# Designing a minibinder against a DUF167 protein

How do you grip a surface made mostly of charges, small side chains and exposed backbone? That was the problem posed by this site on a DUF167 domain-containing protein from Rhodobacterales, whose strands and loops offered lysines, arginines and glutamates but few large hydrophobic groups.

The target sequence was: METGDTITVKVTPKASRARIAEGAEGGLHVYVTVAPENGRANAEVQKALAKHLGLPKTALKLIRGEKSREKTFQRV

The starting design, a helical minibinder of 92 residues, was: SERVRRRLREHRDRIAELVRAGGTSEDAEILADDALEAASSGSPRAERRYAAKLARVRSELSAEVLRLLADMYRLARSSGERWSLSDLDDNF

In silico complex, binder last:
Amino acid sequence: METGDTITVKVTPKASRARIAEGAEGGLHVYVTVAPENGRANAEVQKALAKHLGLPKTALKLIRGEKSREKTFQRV
Amino acid sequence: SERVRRRLREHRDRIAELVRAGGTSEDAEILADDALEAASSGSPRAERRYAAKLARVRSELSAEVLRLLADMYRLARSSGERWSLSDLDDNF
Repeated sequence: METGDTITVKVTPKASRARIAEGAEGGLHVYVTVAPENGRANAEVQKALAKHLGLPKTALKLIRGEKSREKTFQRV
Repeated sequence: SERVRRRLREHRDRIAELVRAGGTSEDAEILADDALEAASSGSPRAERRYAAKLARVRSELSAEVLRLLADMYRLARSSGERWSLSDLDDNF
């Protein structure tokens, strides 16, 4: 993933543990343990996605979907 | 429908509880998402992917998880709506 690239993921909160899985259509499903309130899911998704991509957390910025099940991050 | 969403959420939550307790494979939660996609997307690829993964890990799943997965598949398919686990919670 190069600087400027974006990636859109589907988010499931309250999972037993944090993980990422690929759906049948190739999209990423991100599972996080936190409840989906007060932006807590956003931080956990950023952390999990950065780890999955081999990037520091600060390299990903949420650009769409702050309150949505579908979130888009951009590598900065 | 909201009634279908509530029932699917209850099943998802029970599966997560069983995984946390250590009585079944950690793959169960991903399988639940795969089951919903297979049941409700109309995609033969999704159905084959779910069937293959289920067959591969079946011996590591508790009987309760197997029943919950089957119920979720049936509920999603009969609803006529597209479902994923991300659709089951009310807010983010």

All structures and outcomes here were computed predictions, and none was measured at the bench. Each mutant was made from the running best and compared with it. Throughout, the changed residues belong to the binder, and the partners they touch belong to the target.

1. The first mutant changed serine 86 to asparagine, in a loop where the serine rested against Arg69 and hydrogen-bonded to it through the backbone. It ranked worse. No binding pose could be predicted with confidence, so the cause was uncertain, though the larger side chain may have fitted poorly.

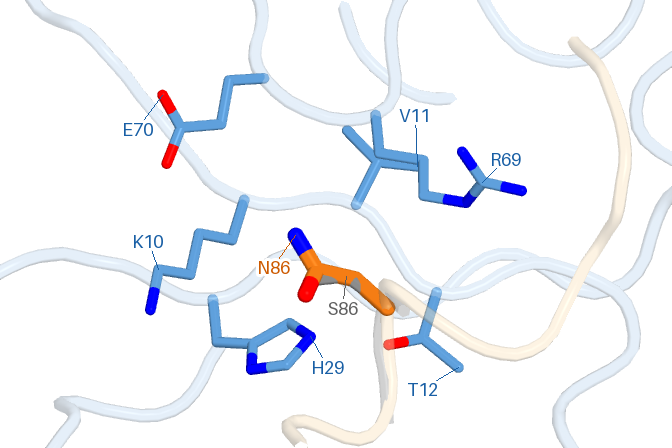
Serine 86 to asparagine near target Lys10, Thr12 and Arg69, with the old side chain gray, the new one orange and target residues blue. In every panel, a dashed line is a polar contact in that particular model; only those that persist from model to model count as bonds in the text.

2. In helix 1, arginine 12 to tyrosine replaced a positive charge lying close to another, Lys14. The mutant scored level with the start and was not kept. Tyrosine only grazed Thr12, Lys14 and Ala15, and relieving the repulsion apparently bought little.

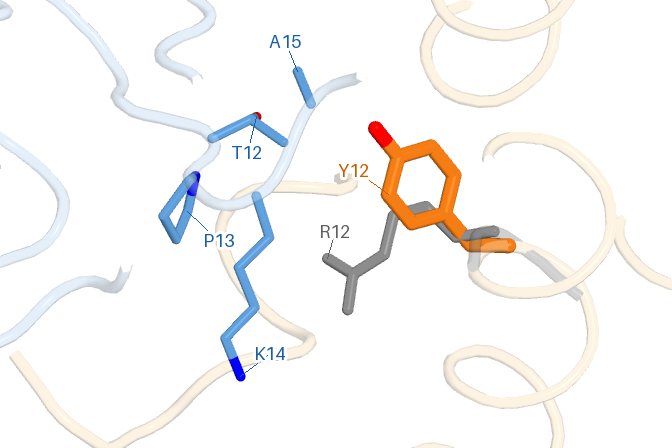
Arginine 12 to tyrosine, with target Thr12, Lys14 and Ala15.

3. Leucine 85 to glutamate altered a loop residue that leaned on Thr12. This was a poorer predicted binder. It could not be placed reliably on the target, perhaps because a carboxylate is costly to strip of water.

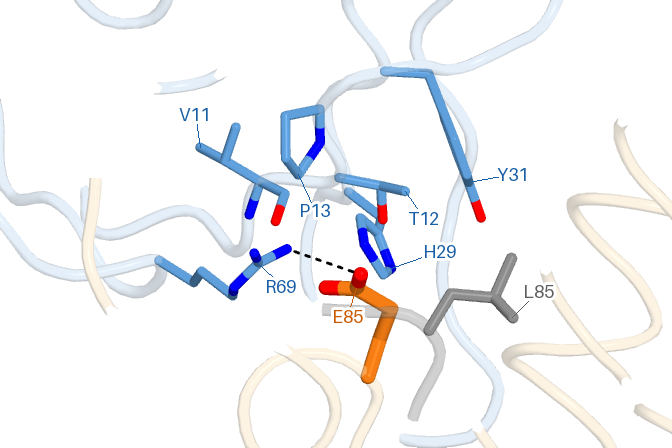
Leucine 85 to glutamate, with target Thr12, Tyr31 and Arg69.

4. Glutamate 26 to aspartate shortened a helix 2 residue that lay against Arg17, formed a salt bridge with it and made a backbone hydrogen bond to Arg19. The mutant ranked better and became the running best. Aspartate kept the hydrogen bond and bridged both arginines, suggesting that its shorter reach placed the charge more usefully. Farther along, binder Asp34 and Ala46 gained contacts with target Ala24, and binder Glu37 with target His29.

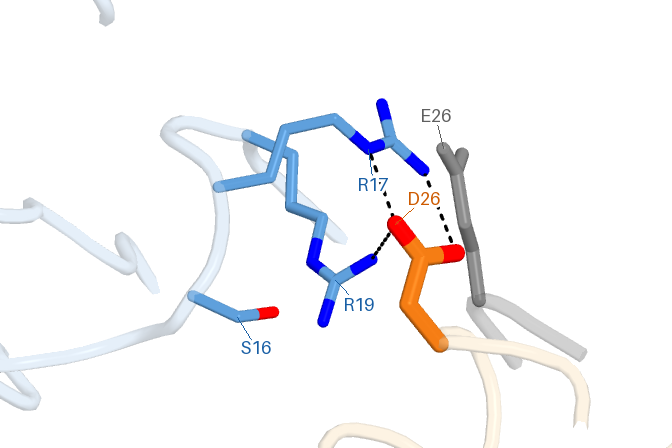
Glutamate 26 to aspartate, with target Ser16, Arg17 and Arg19.

5. Serine 41, also in helix 2, touched Glu25. Changing serine 41 to glutamate gave a mutant that scored below the running best. The new side chain found no lasting partner, plausibly because the two acids repelled each other.

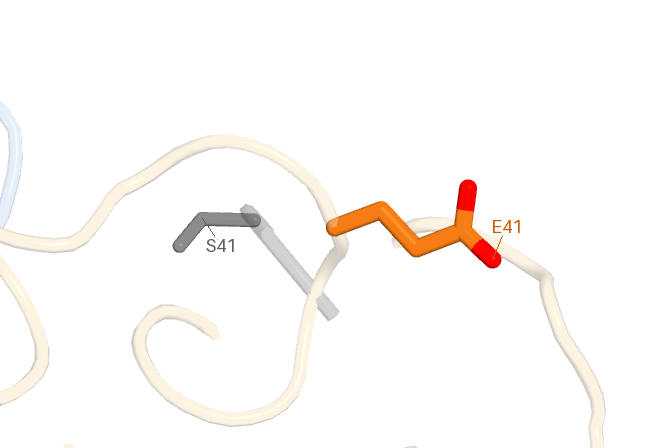
Serine 41 to glutamate, with the old binder superimposed on the new pose.

6. Aspartate 26 to lysine reversed the charge that paired with Arg17 and Arg19. The design ranked worse. Its pose was uncertain, but repulsion between lysine and the two arginines was a likely cause.

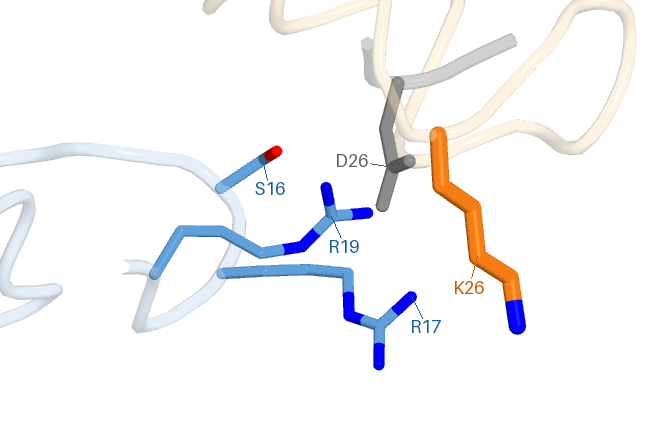
Aspartate 26 to lysine, beside target Arg17 and Arg19.

7. Leucine 85 to alanine trimmed the side chain resting on Thr12. The ranking hardly moved, and leucine stayed. Alanine gave up that packing but made a backbone hydrogen bond to Arg69, which also gained a salt bridge from binder Asp89. Those contacts may have compensated.

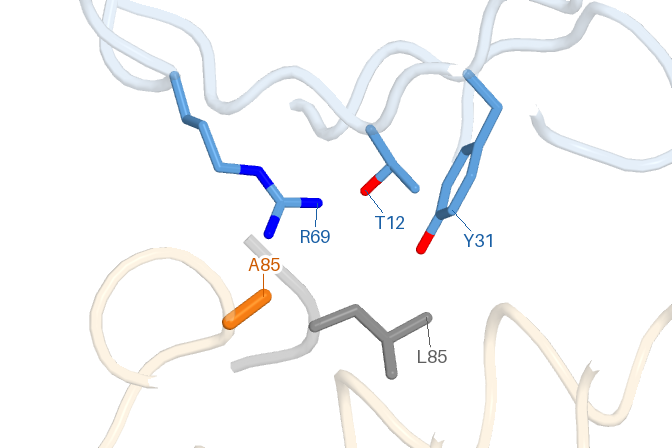
Leucine 85 to alanine, with target Thr12, Tyr31 and Arg69.

8. Aspartate 26 to tyrosine put a neutral ring in place of the acid bridging Arg17 and Arg19. This mutant scored about the same, so aspartate remained. The ring lay against both arginines. Aromatic faces associate well with guanidinium groups, which may have offset the lost salt bridges.

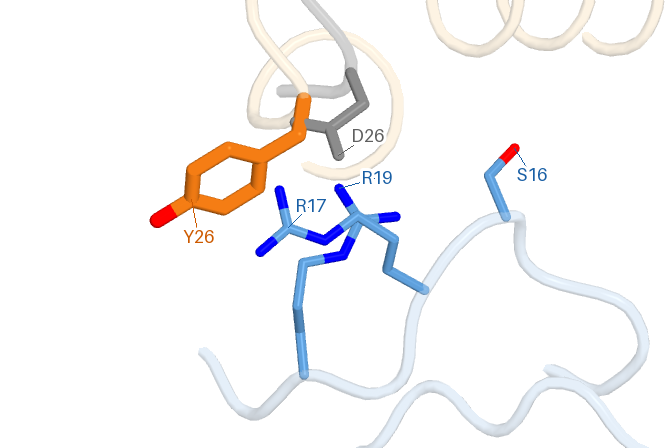
Aspartate 26 to tyrosine, beside target Arg17 and Arg19.

9. Isoleucine 30 to lysine changed a helix 2 residue nestled against Arg19, Ala21 and Tyr31. It ranked far worse. No dependable pose emerged. This patch probably needed a nonpolar partner, and lysine would also have brought positive charge up to Arg19.

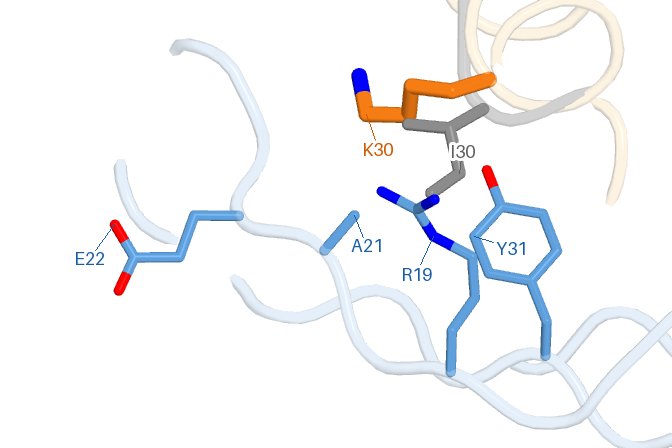
Isoleucine 30 to lysine, with target Arg19, Ala21 and Tyr31.

10. Two changes came together, aspartate 26 to tryptophan and aspartate 33 to alanine. The former acid paired with Arg17 and Arg19, while the latter hydrogen-bonded to His29 and Tyr31. The result was a poorer predicted binder, with no trustworthy pose. Since position 26 had tolerated tyrosine, losing the Asp33 bonds was a reasonable suspect, but tryptophan's bulk could not be excluded.

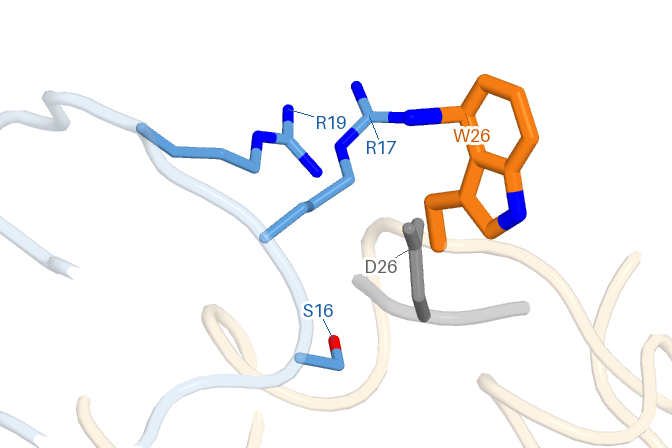
Aspartate 26 to tryptophan, beside target Arg17 and Arg19.

11. In helix 3, alanine 46 to threonine enlarged a residue sitting against Ala24. The mutant ranked alongside the running best and was set aside. Threonine reached Glu25 as well, but that extra contact seemed to add little.

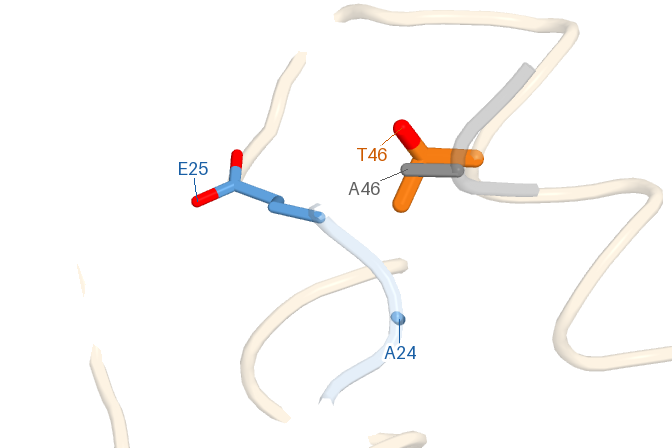
Alanine 46 to threonine, with target Ala24 and Glu25.

12. Leucine 85 to tyrosine brought a ring to the contact with Thr12. It was roughly a tie, and leucine was retained. Tyrosine rested on the same threonine, suggesting that this position accepted uncharged side chains of quite different sizes.

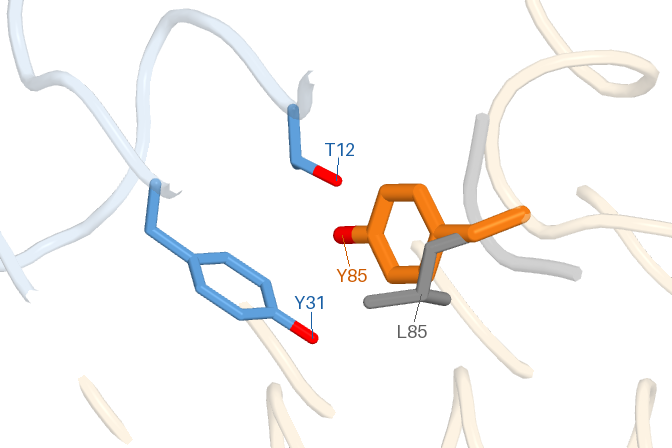
Leucine 85 to tyrosine, with target Thr12 and Tyr31.

13. This mutant combined aspartate 34 to phenylalanine with aspartate 90 to tyrosine. Asp34, in helix 2, touched Ala24 and hydrogen-bonded to its backbone, whereas Asp90, in the loop, had no regular partner. The pair scored above the running best, and both were carried forward. Phe34 spread over Glu22, Gly23 and Ala24, Tyr90 merely brushed Pro36, and binder Phe92 gained a backbone hydrogen bond to target Gly39. A ring covering exposed backbone was an appealing explanation, but neither change was tested alone.

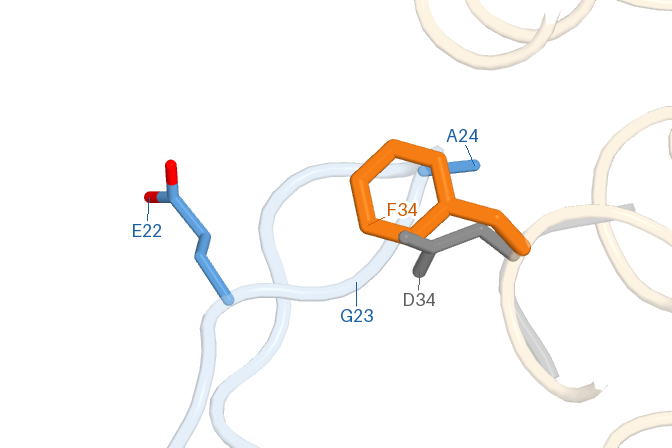
Aspartate 34 to phenylalanine, with target Glu22, Gly23 and Ala24.

14. On this new background, leucine 85 to glutamate again replaced the side chain lying on Thr12. It scored far below the running best. Glutamate still touched Thr12 and even hydrogen-bonded to it, but binder Asp33 lost its packing against target Tyr31, and the bond to target Gly39 disappeared. A hydrogen bond probably could not repay the cost of partly burying a charge.

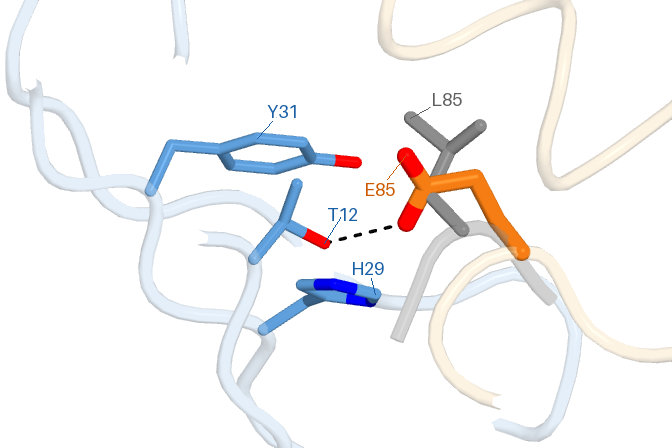
Leucine 85 to glutamate, with target Thr12, His29 and Tyr31.

15. Arginine 49 to glutamine changed a helix 3 residue that formed a salt bridge with Glu22, hydrogen-bonded to the backbone of Gly23 and Ala24, and pressed against Ala24. The mutant ranked worse. Only the packing survived, presumably because glutamine lacked both the reach and the charge.

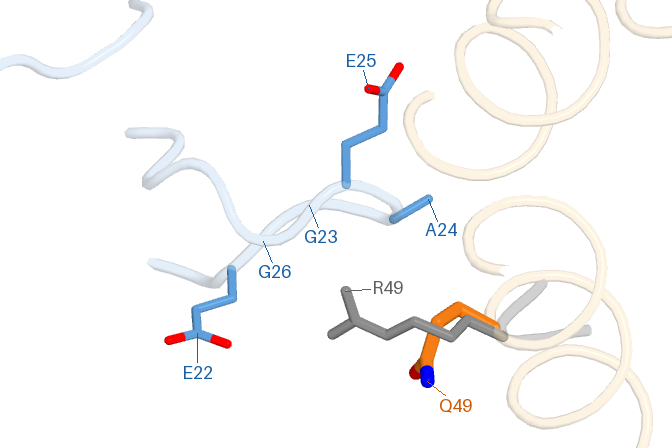
Arginine 49 to glutamine, with target Glu22, Gly23 and Ala24.

16. Serine 86 to tryptophan placed a large ring where serine touched Arg69. A poorer predicted binder resulted. Yet tryptophan contacted Lys10 and Arg69 and made backbone hydrogen bonds to Thr12 and Arg69, so the contacts did not explain the outcome. Taken with asparagine, it hinted that this loop position preferred a small residue.

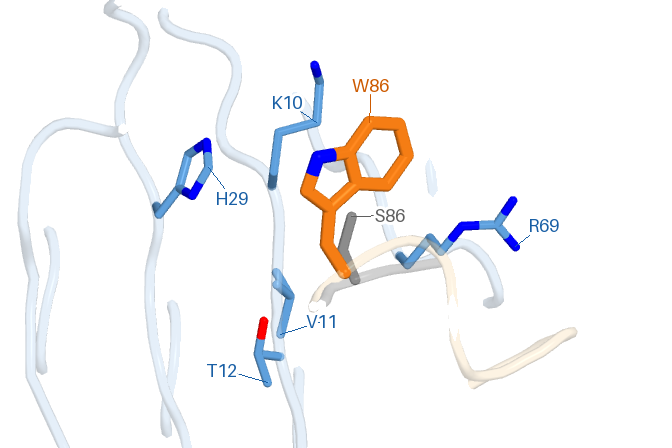
Serine 86 to tryptophan, with target Lys10, Thr12 and Arg69.

17. Alanine 16 to phenylalanine enlarged a helix 1 residue that scarcely reached Lys14 and Ser16. This mutant ranked better and took over as the running best. The ring settled against Thr12, Lys14 and Ala15, probably filling space that alanine had left open. That seemed to outweigh a lost salt bridge between binder Asp27 and target Arg19.

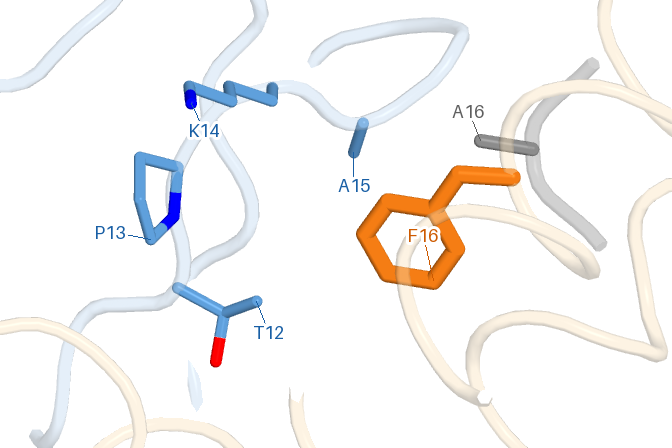
Alanine 16 to phenylalanine, with target Thr12, Lys14 and Ala15.

18. With binder Phe16 now sharing Thr12 with the leucine, leucine 85 to glutamate was repeated. The mutant was a far poorer predicted binder. Glutamate stayed against Thr12, but target Arg19 lost its salt bridge to binder Asp26 and its packing with binder Asp26 and Ile30. An ill-accommodated charge may have disturbed the wider interface.

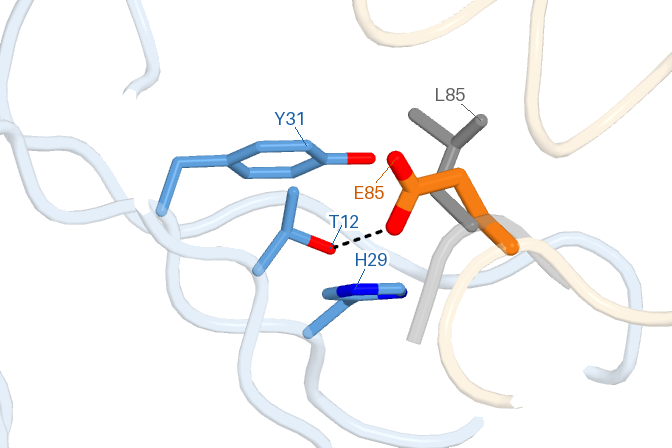
Leucine 85 to glutamate, near target Thr12, His29 and Tyr31.

19. Alanine 38 to methionine lengthened a helix 2 residue in faint contact with Ala24. It scored below the running best. Methionine found no stable hold, and target Glu25 lost its salt bridge to binder Arg82. Other contacts formed, however, leaving the cause unclear.

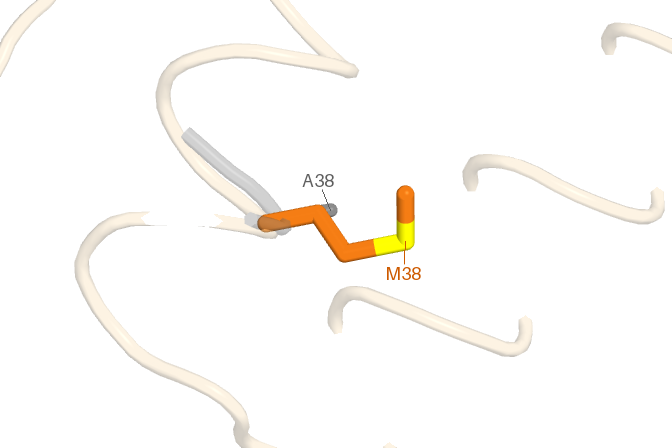
Alanine 38 to methionine, in close-up.

The best design overall was mutant 17, which ranked far better than the start and had a confidently predicted interface. It carried alanine 16 to phenylalanine, glutamate 26 to aspartate, aspartate 34 to phenylalanine and aspartate 90 to tyrosine.

Its sequence was: SERVRRRLREHRDRIFELVRAGGTSDDAEILADFALEAASSGSPRAERRYAAKLARVRSELSAEVLRLLADMYRLARSSGERWSLSDLDYNF

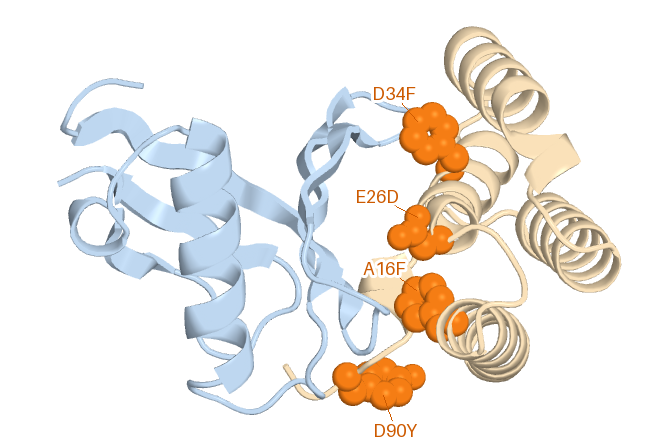
The final complex, with the target pale blue, the binder pale orange and side chains that differ from the start as orange spheres.

So what did this target want? Along binder helix 2, the predictions favored nonpolar isoleucine at 30 against target Arg19, Ala21 and Tyr31, and aspartate at 26 facing the two arginines, where tyrosine did about as well. Binder Asp33 supplied hydrogen bonds to target His29 and Tyr31, though its worth was never isolated. On the flanking helices, they favored phenylalanine at 16 over target Thr12, Lys14 and Ala15, and arginine at 49 for target Glu22 and the adjoining backbone. Rings at 34 and 90 were favored as a pair, with only Phe34 making substantial contact.

In the binder's loop, the predictions preferred a small serine at 86 and an uncharged residue at 85. They disfavored lysine at 26 or 30, glutamate at 41 and especially at 85, and added bulk at 38 or 86, even where that bulk touched more of the target.